# Reading the interface of a minibinder against a LytTR family regulator

The starting design is a 74-residue helical minibinder that lies against a mostly β-strand surface of a LytTR family transcriptional regulator from Bacillota. Helix 3 supplies most of the contacts, with support from helices 1 and 2 and a loop. All structures and binding outcomes here are computed predictions, with no experiment behind them.

Target sequence: MVSILRSFDKKLIGNKGGKTHIIDFKDALYFDSVDKTSFIYTMDNVYETALKLYEIEERLSGMGFFRSSKSQIVNIAKISSLCPDFGGRIEVTLQNGEKLIVSRKYAKELKERLNL

Starting binder: QEETFDVNGVEKTRSELREIGAEVAEELDRSGDESNREIRATIERRMGEDLDPSVFQLISRFAAQRLAELAAAR

A model of the two together, with the target as the first chain:
């Protein structure tokens, strides 16, 4: 009973190819936003979502997702490595090989989350 | 006064990066492989493997956006 709210709150709705997909949040590598449109990135796919990043952040609070910039949320469990970058930024490499920048404003919090 | 980015030593505007993203998307739409992996591979082929990750991410976002527009038009 501890997890009675897990089933729906752990699912995201994404659109691809004119079809609605139900996505387990654990499969998401990261989310980003451009021009008011948000996207969900998995190992193999990119989906459009109606949720804004702040709504995603609220829904997935406490589940290992980290706001990495004004326009980006990353799944900490999917980070394979981190590397310092210039200007106080951090470069993270995800399990699919994609590299993301954690901006200076958010880099301190990431280090604290990871005990670095 | 449009924001500019350093792309392998060449200054490009946000609008130019959007155009590159759209070209990537349109290439992928023609080939039929719109996977996250192919978006990245196509950007790397067009722009090189050492592209600044911030620029890479922006192009990728524009490509994803354009792919969504193309899908909606189908």
């Amino acid at each position: 009973m501890v997890s009675i709210l897990r089933s729906f709150d752990k699912k995201l709705i994404g659109n691809k190819g004119g079809k609605t997909h139900i996505i387990d949040f654990k499969d998401a590598l990261y989310f980003d936003s451009v021009d008011k449109t948000s996207f969900i990135y998995t190992m193999d796919n990119v989906y459009e979502t109606a949720l804004k990043l702040y709504e995603i952040e609220e829904r997935l609070s406490g589940m290992g997702f980290f706001r990495s910039s004004k326009s980006q949320i990353v799944n900490i469990a999917k980070i394979s490595s981190l590397c310092p970058d210039f200007g106080g930024r951090i470069e993270v490499t995800l399990q699919n090989g994609e590299k993301l920048i954690v901006s200076r404003k958010y880099a301190k919090e990431l280090k604290e989350r990871l005990n670095l | 006064q449009e924001e500019t980015f350093d792309v392998n030593g060449v200054e490009k505007t946000r609008s130019e990066l959007r155009e590159i993203g759209a070209e990537v998307a349109e290439e992928l739409d023609r080939s039929g492989d719109e996977s996250n992996r192919e978006i990245r591979a196509t950007i790397e082929r067009r722009m090189g493997e050492d592209l600044d990750p911030s620029v890479f991410q922006l192009i990728s976002r524009f490509a994803a956006q354009r792919l969504a527009e193309l899908a909606a038009a189908r």

Along helix 3, P53 and Q57 rest on target I101 and L100, R61 pairs with target D32, and F62, A64 and Q65 cover target V34 and F39. From helix 2, N36 and R40 hydrogen-bond to the backbone of target loops. Each step is compared with the incumbent, the best design so far. Residues belong to the binder unless marked as the target's.

## Around the target's D32 and D35

Step 1 is Q65K, on helix 3, and predicted engagement of the target intensifies greatly. The glutamine lies against target V34 and F39 and hydrogen-bonds to target D35. Lysine keeps that packing, leans on target D35 and hydrogen-bonds to target T37, while N36 loses touch with target V46. A flexible stem with a positive tip plausibly suits a hydrophobic patch beside an acid. Q65K is carried forward.

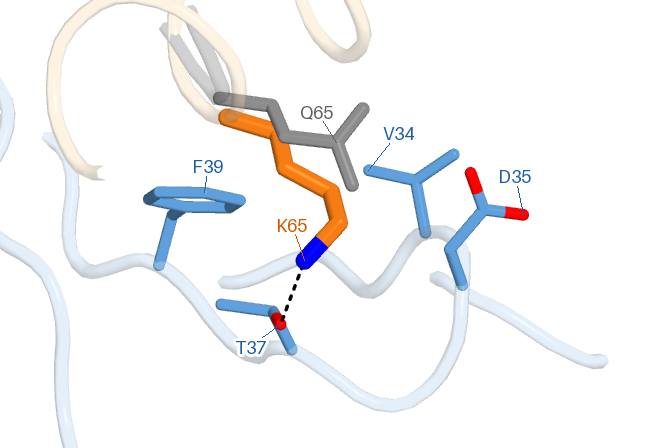
Q65K beside target V34, D35, T37 and F39, with the old side chain gray, the new one orange and target residues blue. In every panel, a dashed line is a polar contact in that particular model; only those that persist from model to model count as bonds in the text.

Step 2 is A64L, and there is reason to expect much weaker binding. Alanine touches only target F39, whereas leucine also reaches target Y41 and V46. However, K65 comes off target V34 and F39, and Q57 shifts its backbone partner from target I101 to K99. The extra bulk seems to unseat the helix.

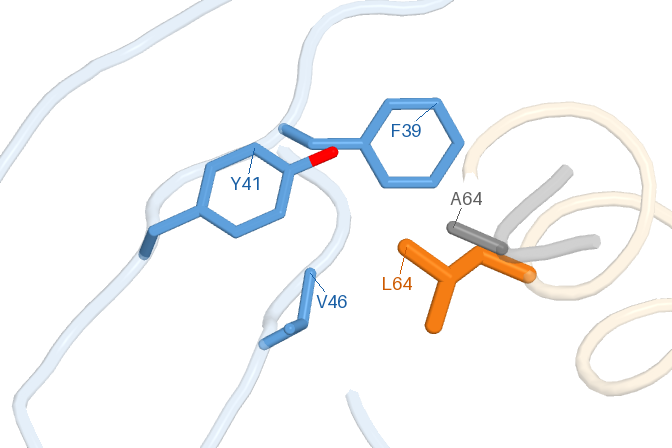
A64L with target F39, Y41 and V46.

Step 3 tries R14F on helix 1. Bottom line: far poorer predicted binding. In the incumbent, R14 forms a salt bridge with target D35, which phenylalanine cannot replace. The variant has no reliable placement on the target, so blaming the lost charge is an inference.

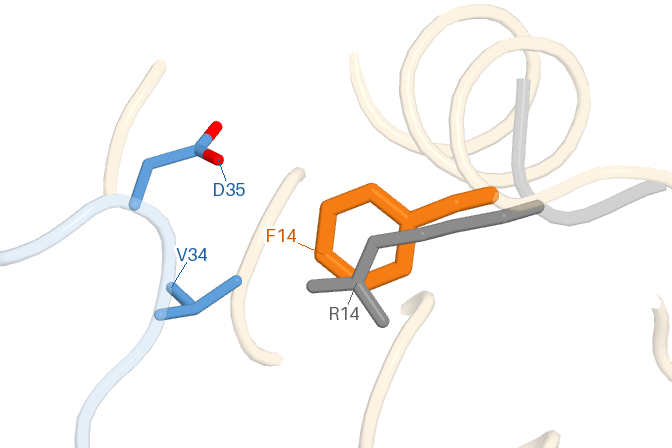
R14F with target V34 and D35.

For R61M in step 4, modelled binding deteriorates sharply. Arginine lies across target D32 and V34, pairs with the aspartate and hydrogen-bonds to target S71. The methionine variant gives no trustworthy bound structure, perhaps because a purely hydrophobic chain cannot satisfy the polar groups here.

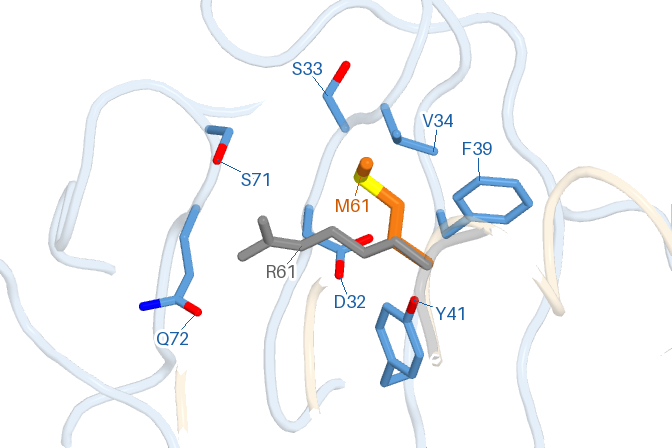
R61M laid onto the earlier design's pose, with target D32, V34 and S71.

## The flanks and the F39 patch

Step 5 builds D52Y from the incumbent, and it is predicted to be neither stronger nor weaker. This loop aspartate pairs with target R89 but sits near the like charge of target D85. Tyrosine instead hydrogen-bonds to target D85 and rests against target F86 and I101, while Q57 loses its bond to the target I101 backbone. The gains and losses may cancel, and D52 stays.

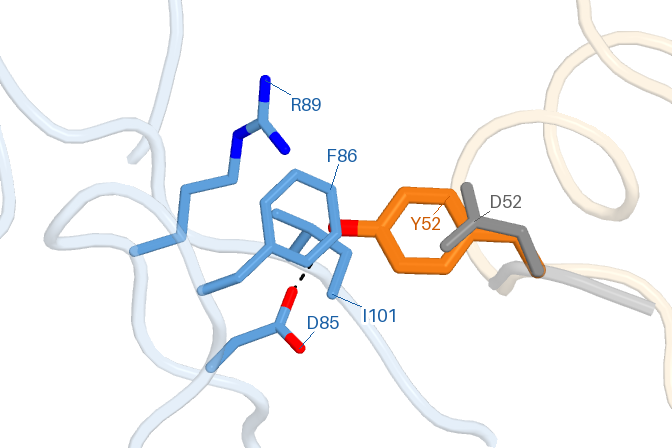
D52Y with target D85, F86, R89 and I101.

From what the model says, R40Q in step 6 likely diminishes binding a great deal. On helix 2, arginine lies along target E98 and forms a salt bridge with it. The shorter, neutral glutamine hardly reaches that residue, which suggests that length and charge both matter.

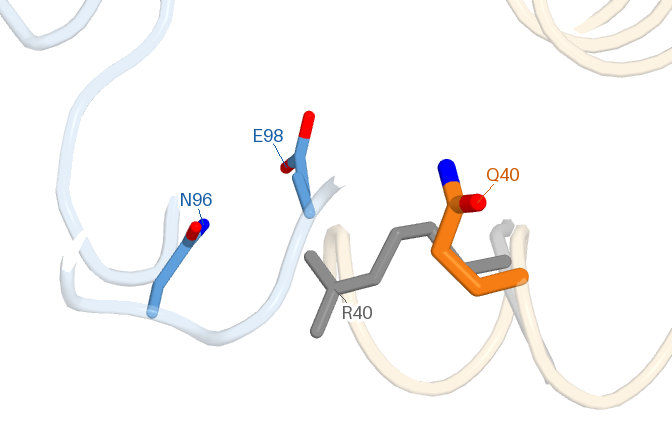
R40Q with target N96 and E98.

With K65F in step 7, predicted engagement wanes severely. Phenylalanine can neither hydrogen-bond to target T37 as lysine does nor complement target D35, and the complex cannot be modelled with confidence. The nearby hydrophobic residues apparently do not make this a good home for a ring.

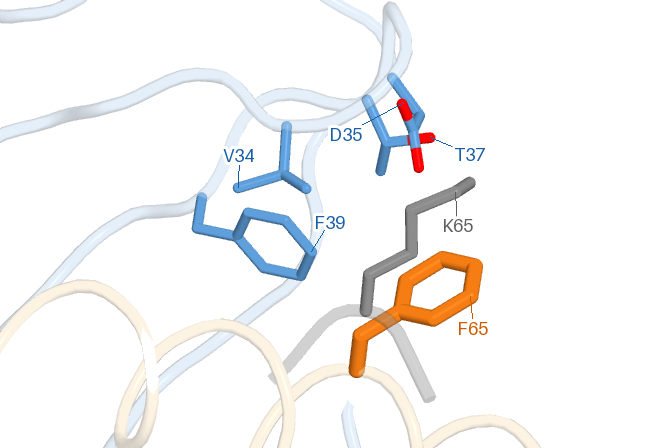
K65F with target V34, D35, T37 and F39.

## Helix 3 across the sheet

Step 8 is S54Q, which can be expected to weaken binding. Serine sits against target I101. Glutamine gives up that contact for a hydrogen bond to target R89, and D52 is no longer close to target D85. Those last changes sound favorable, so the loss may reflect a poorer fit where the helix begins.

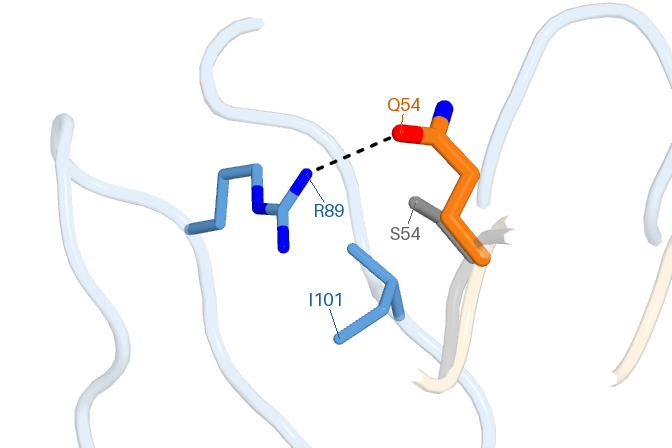
S54Q with target R89 and I101.

The bottom line on step 9, F56R, is improved predicted binding. Phenylalanine has no consistent target contact, while arginine forms a salt bridge with target E98 and hydrogen-bonds to the target K99 backbone. R40 also gains a bond to the target N96 backbone, and N36 loses one to target E98. The new polar contacts may help, but removing the ring could matter as much. F56R joins Q65K in the incumbent.

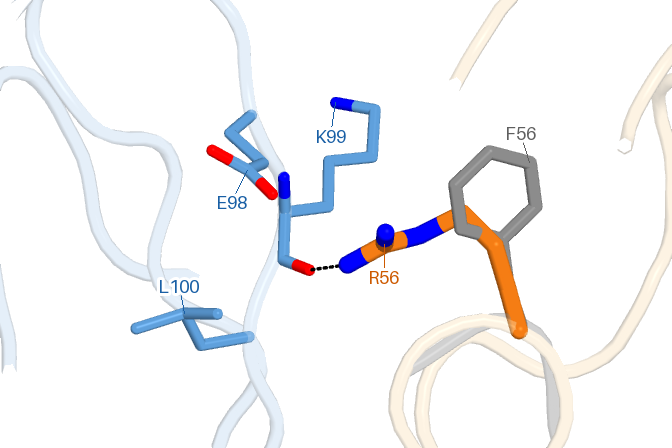
F56R with target E98, K99 and L100.

For K65Y in step 10, computed binding deteriorates drastically. Tyrosine has a hydroxyl that could in principle replace lysine's bond to target T37, yet no dependable pose emerges. With both aromatics faring badly, the position seems to prefer a slender, flexible chain.

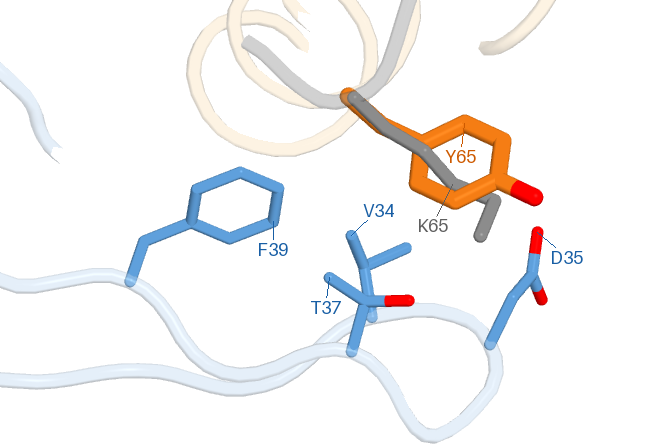
K65Y with target V34, D35, T37 and F39.

Step 11 makes Q57N from the incumbent, giving a binder predicted to be about as strong. Glutamine rests on target L100 and hydrogen-bonds to target Q72 and the target I101 backbone. Asparagine only grazes this area, and N36 loses a bond to the target V46 backbone. These contacts appear dispensable, but with nothing gained, Q57 stays.

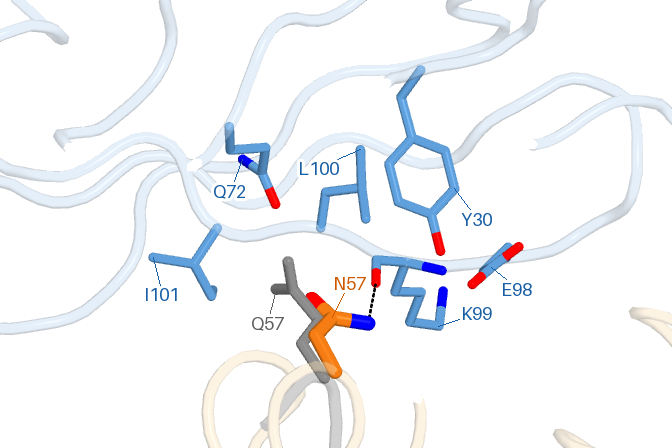
Q57N with target Y30, Q72, L100 and I101.

According to the model, Q57R in step 12 likely cuts binding heavily. Where glutamine fits among target Q72, L100 and I101, arginine leaves the binder without a credible placement. The site may lack room for a longer, charged side chain.

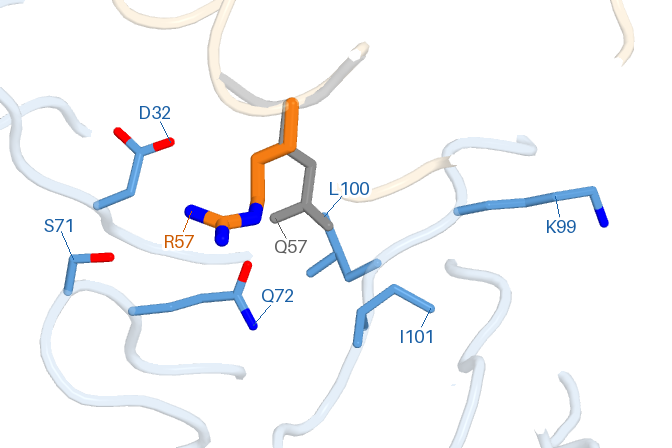
Q57R laid onto the earlier design's pose, with target D32, Q72, L100 and I101.

With R61Y in step 13, predicted engagement persists essentially unchanged. The salt bridge to target D32 goes, but tyrosine spreads over the target from D32 to D35 and onto T37 and F39, hydrogen-bonding to the backbone of target D35 and T37. Q57 switches from target Q72 to D32, and N36 trades backbone bonds for packing. Broad contact with a polar tip can apparently stand in for the charge. The incumbent keeps R61.

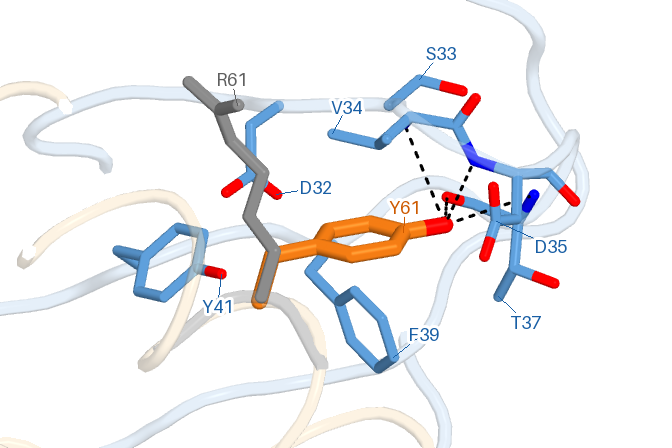
R61Y with target D32, S33, V34, D35, T37 and F39.

## Along the target from N96 to I101

Step 14 is R40F, and there is reason to expect weaker binding. In this incumbent, arginine hydrogen-bonds to the target N96 backbone. Phenylalanine finds no lasting partner, and P53 slips off target K99. As with glutamine, the likely problem is the loss of a long, charged hydrogen-bond donor.

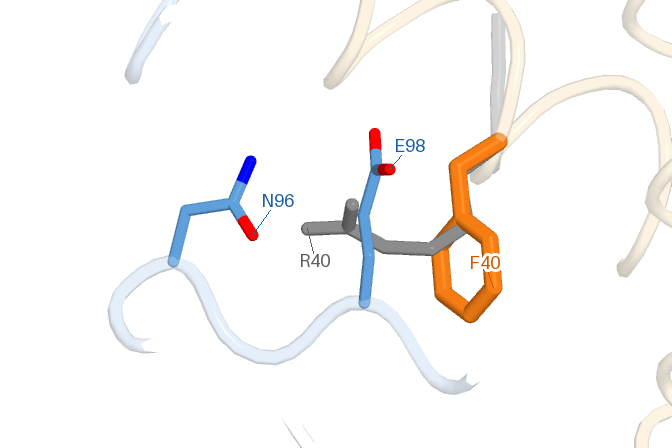
R40F with target N96 and E98.

Step 15 is R56M. Bottom line: predicted binding is about the same. Methionine gives up arginine's contacts with target E98 and K99, R40 loses its bond to target N96, and N36 regains one to target E98. This suggests that the earlier gain here owes more to removing phenylalanine than to the salt bridge, though the contacts do not show why. R56 remains.

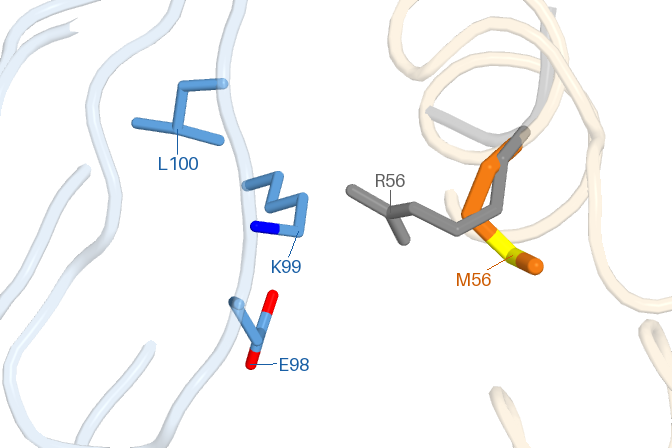
R56M with target E98, K99 and L100.

For S54N in step 16, modelled binding deteriorates steeply. Asparagine touches target I101 just as serine does, while P53 loses target K99 and D52 moves away from target D85. These small shifts do not explain so large a drop, although both amides tried here are bigger than serine.

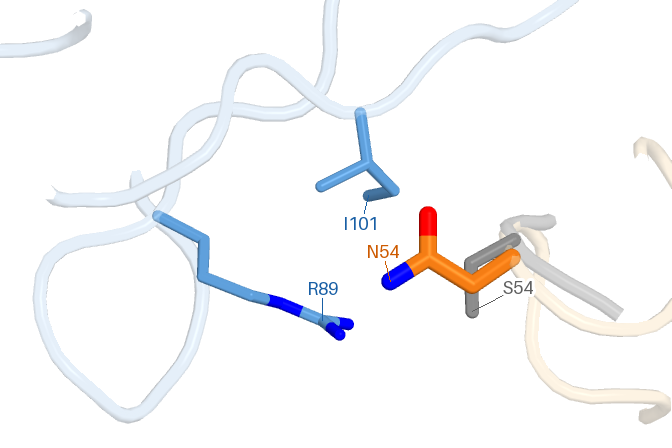
S54N with target R89 and I101.

Built from the incumbent in step 17, the P53H variant is predicted to be the weaker binder. Histidine keeps proline's packing against target K99 and I101 and adds a hydrogen bond to target E91, but R40 lets go of target N96. Proline often suits the first turn of a helix, and its rigidity may be worth more than the added bond.

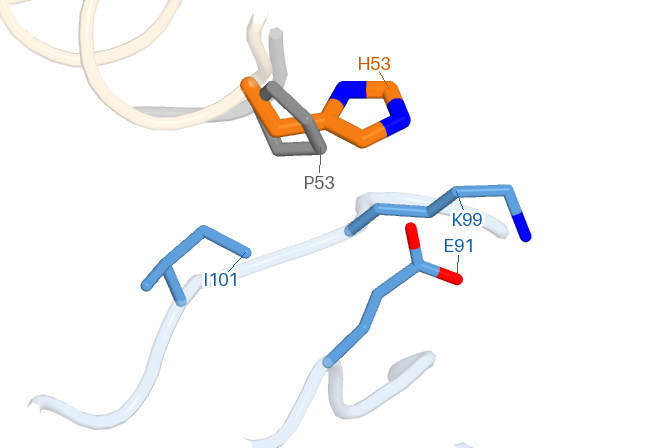
P53H with target E91, K99 and I101.

## Facing the target's Y30

From what the model says, S60K in step 18 likely enhances binding. Serine makes no sustained contact, whereas lysine hydrogen-bonds to target Y30, lies against target Y41 and forms a salt bridge with target E98. Helix 2 adjusts too: N36 and I39 settle on target V46, and R40 bonds to the target G97 backbone. Spanning the gap seems to outweigh the hydrogen bonds lost from N36 to target N45 and V46, and from Q57 to target Q72. S60K is carried forward.

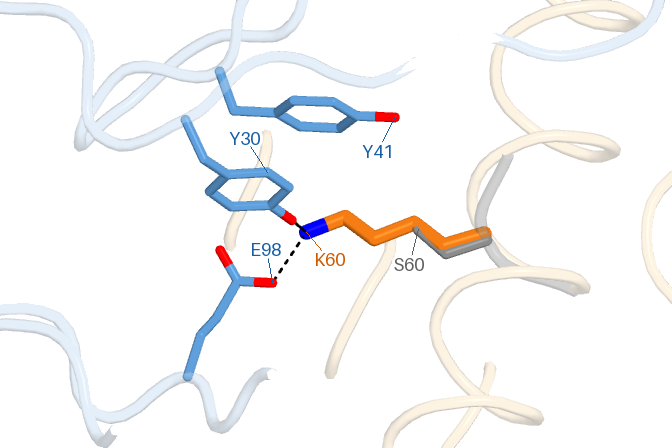
S60K with target Y30, Y41 and E98.

With Q57F in step 19, predicted engagement wanes. Glutamine now hydrogen-bonds to target Y30 and rests on target Y30 and L100. Phenylalanine extends the packing to target E98 and K99 but cannot make that bond, and S54 lifts off target I101. Since asparagine is tolerated and arginine is not, bulk is the likelier problem.

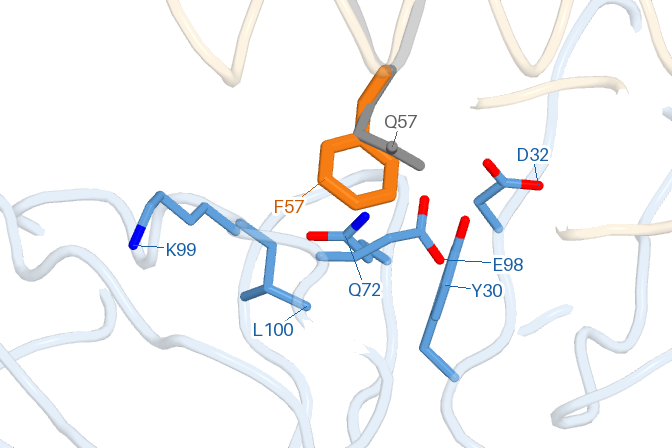
Q57F with target Y30, E98, K99 and L100.

## The interface as a whole

The best design overall is Q65K/F56R/S60K. It has a confidently modelled interface and is predicted to bind far better than the start.

Final binder: QEETFDVNGVEKTRSELREIGAEVAEELDRSGDESNREIRATIERRMGEDLDPSVRQLIKRFAAKRLAELAAAR

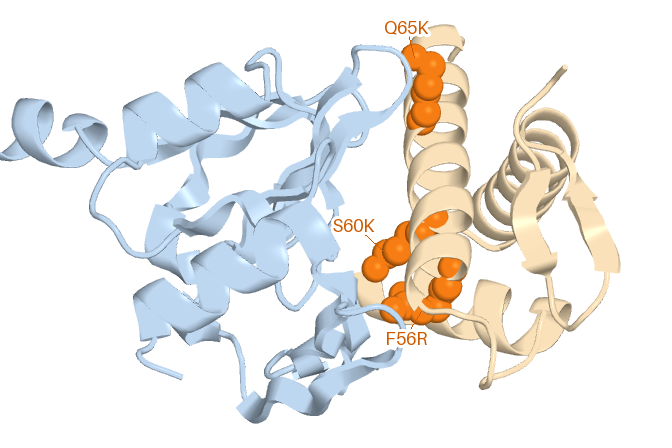
The final complex, with the target pale blue, the binder pale orange and side chains that differ from the start as orange spheres.

The predictions favor a helix laid across the target's sheet, with long, positive side chains reaching the surrounding acids and backbone oxygens. That means K65 and R14 near target D35, K60 between target Y30, Y41 and E98, and R40 beside target N96 to E98. Position 61 appears to need packing plus a polar tip, which arginine or tyrosine can supply.

Where the helix sits close, the predictions favor compact residues: proline at 53, serine at 54, alanine at 64, and glutamine or asparagine at 57. There is more freedom at 52, which takes aspartate or tyrosine, and at 56, which takes arginine or methionine.

They argue against phenylalanine at 14, 40, 56 or 57, aromatics at 65, glutamine at 40, methionine at 61, and added bulk at 54, 57 or 64, even when the larger side chain makes new contacts of its own.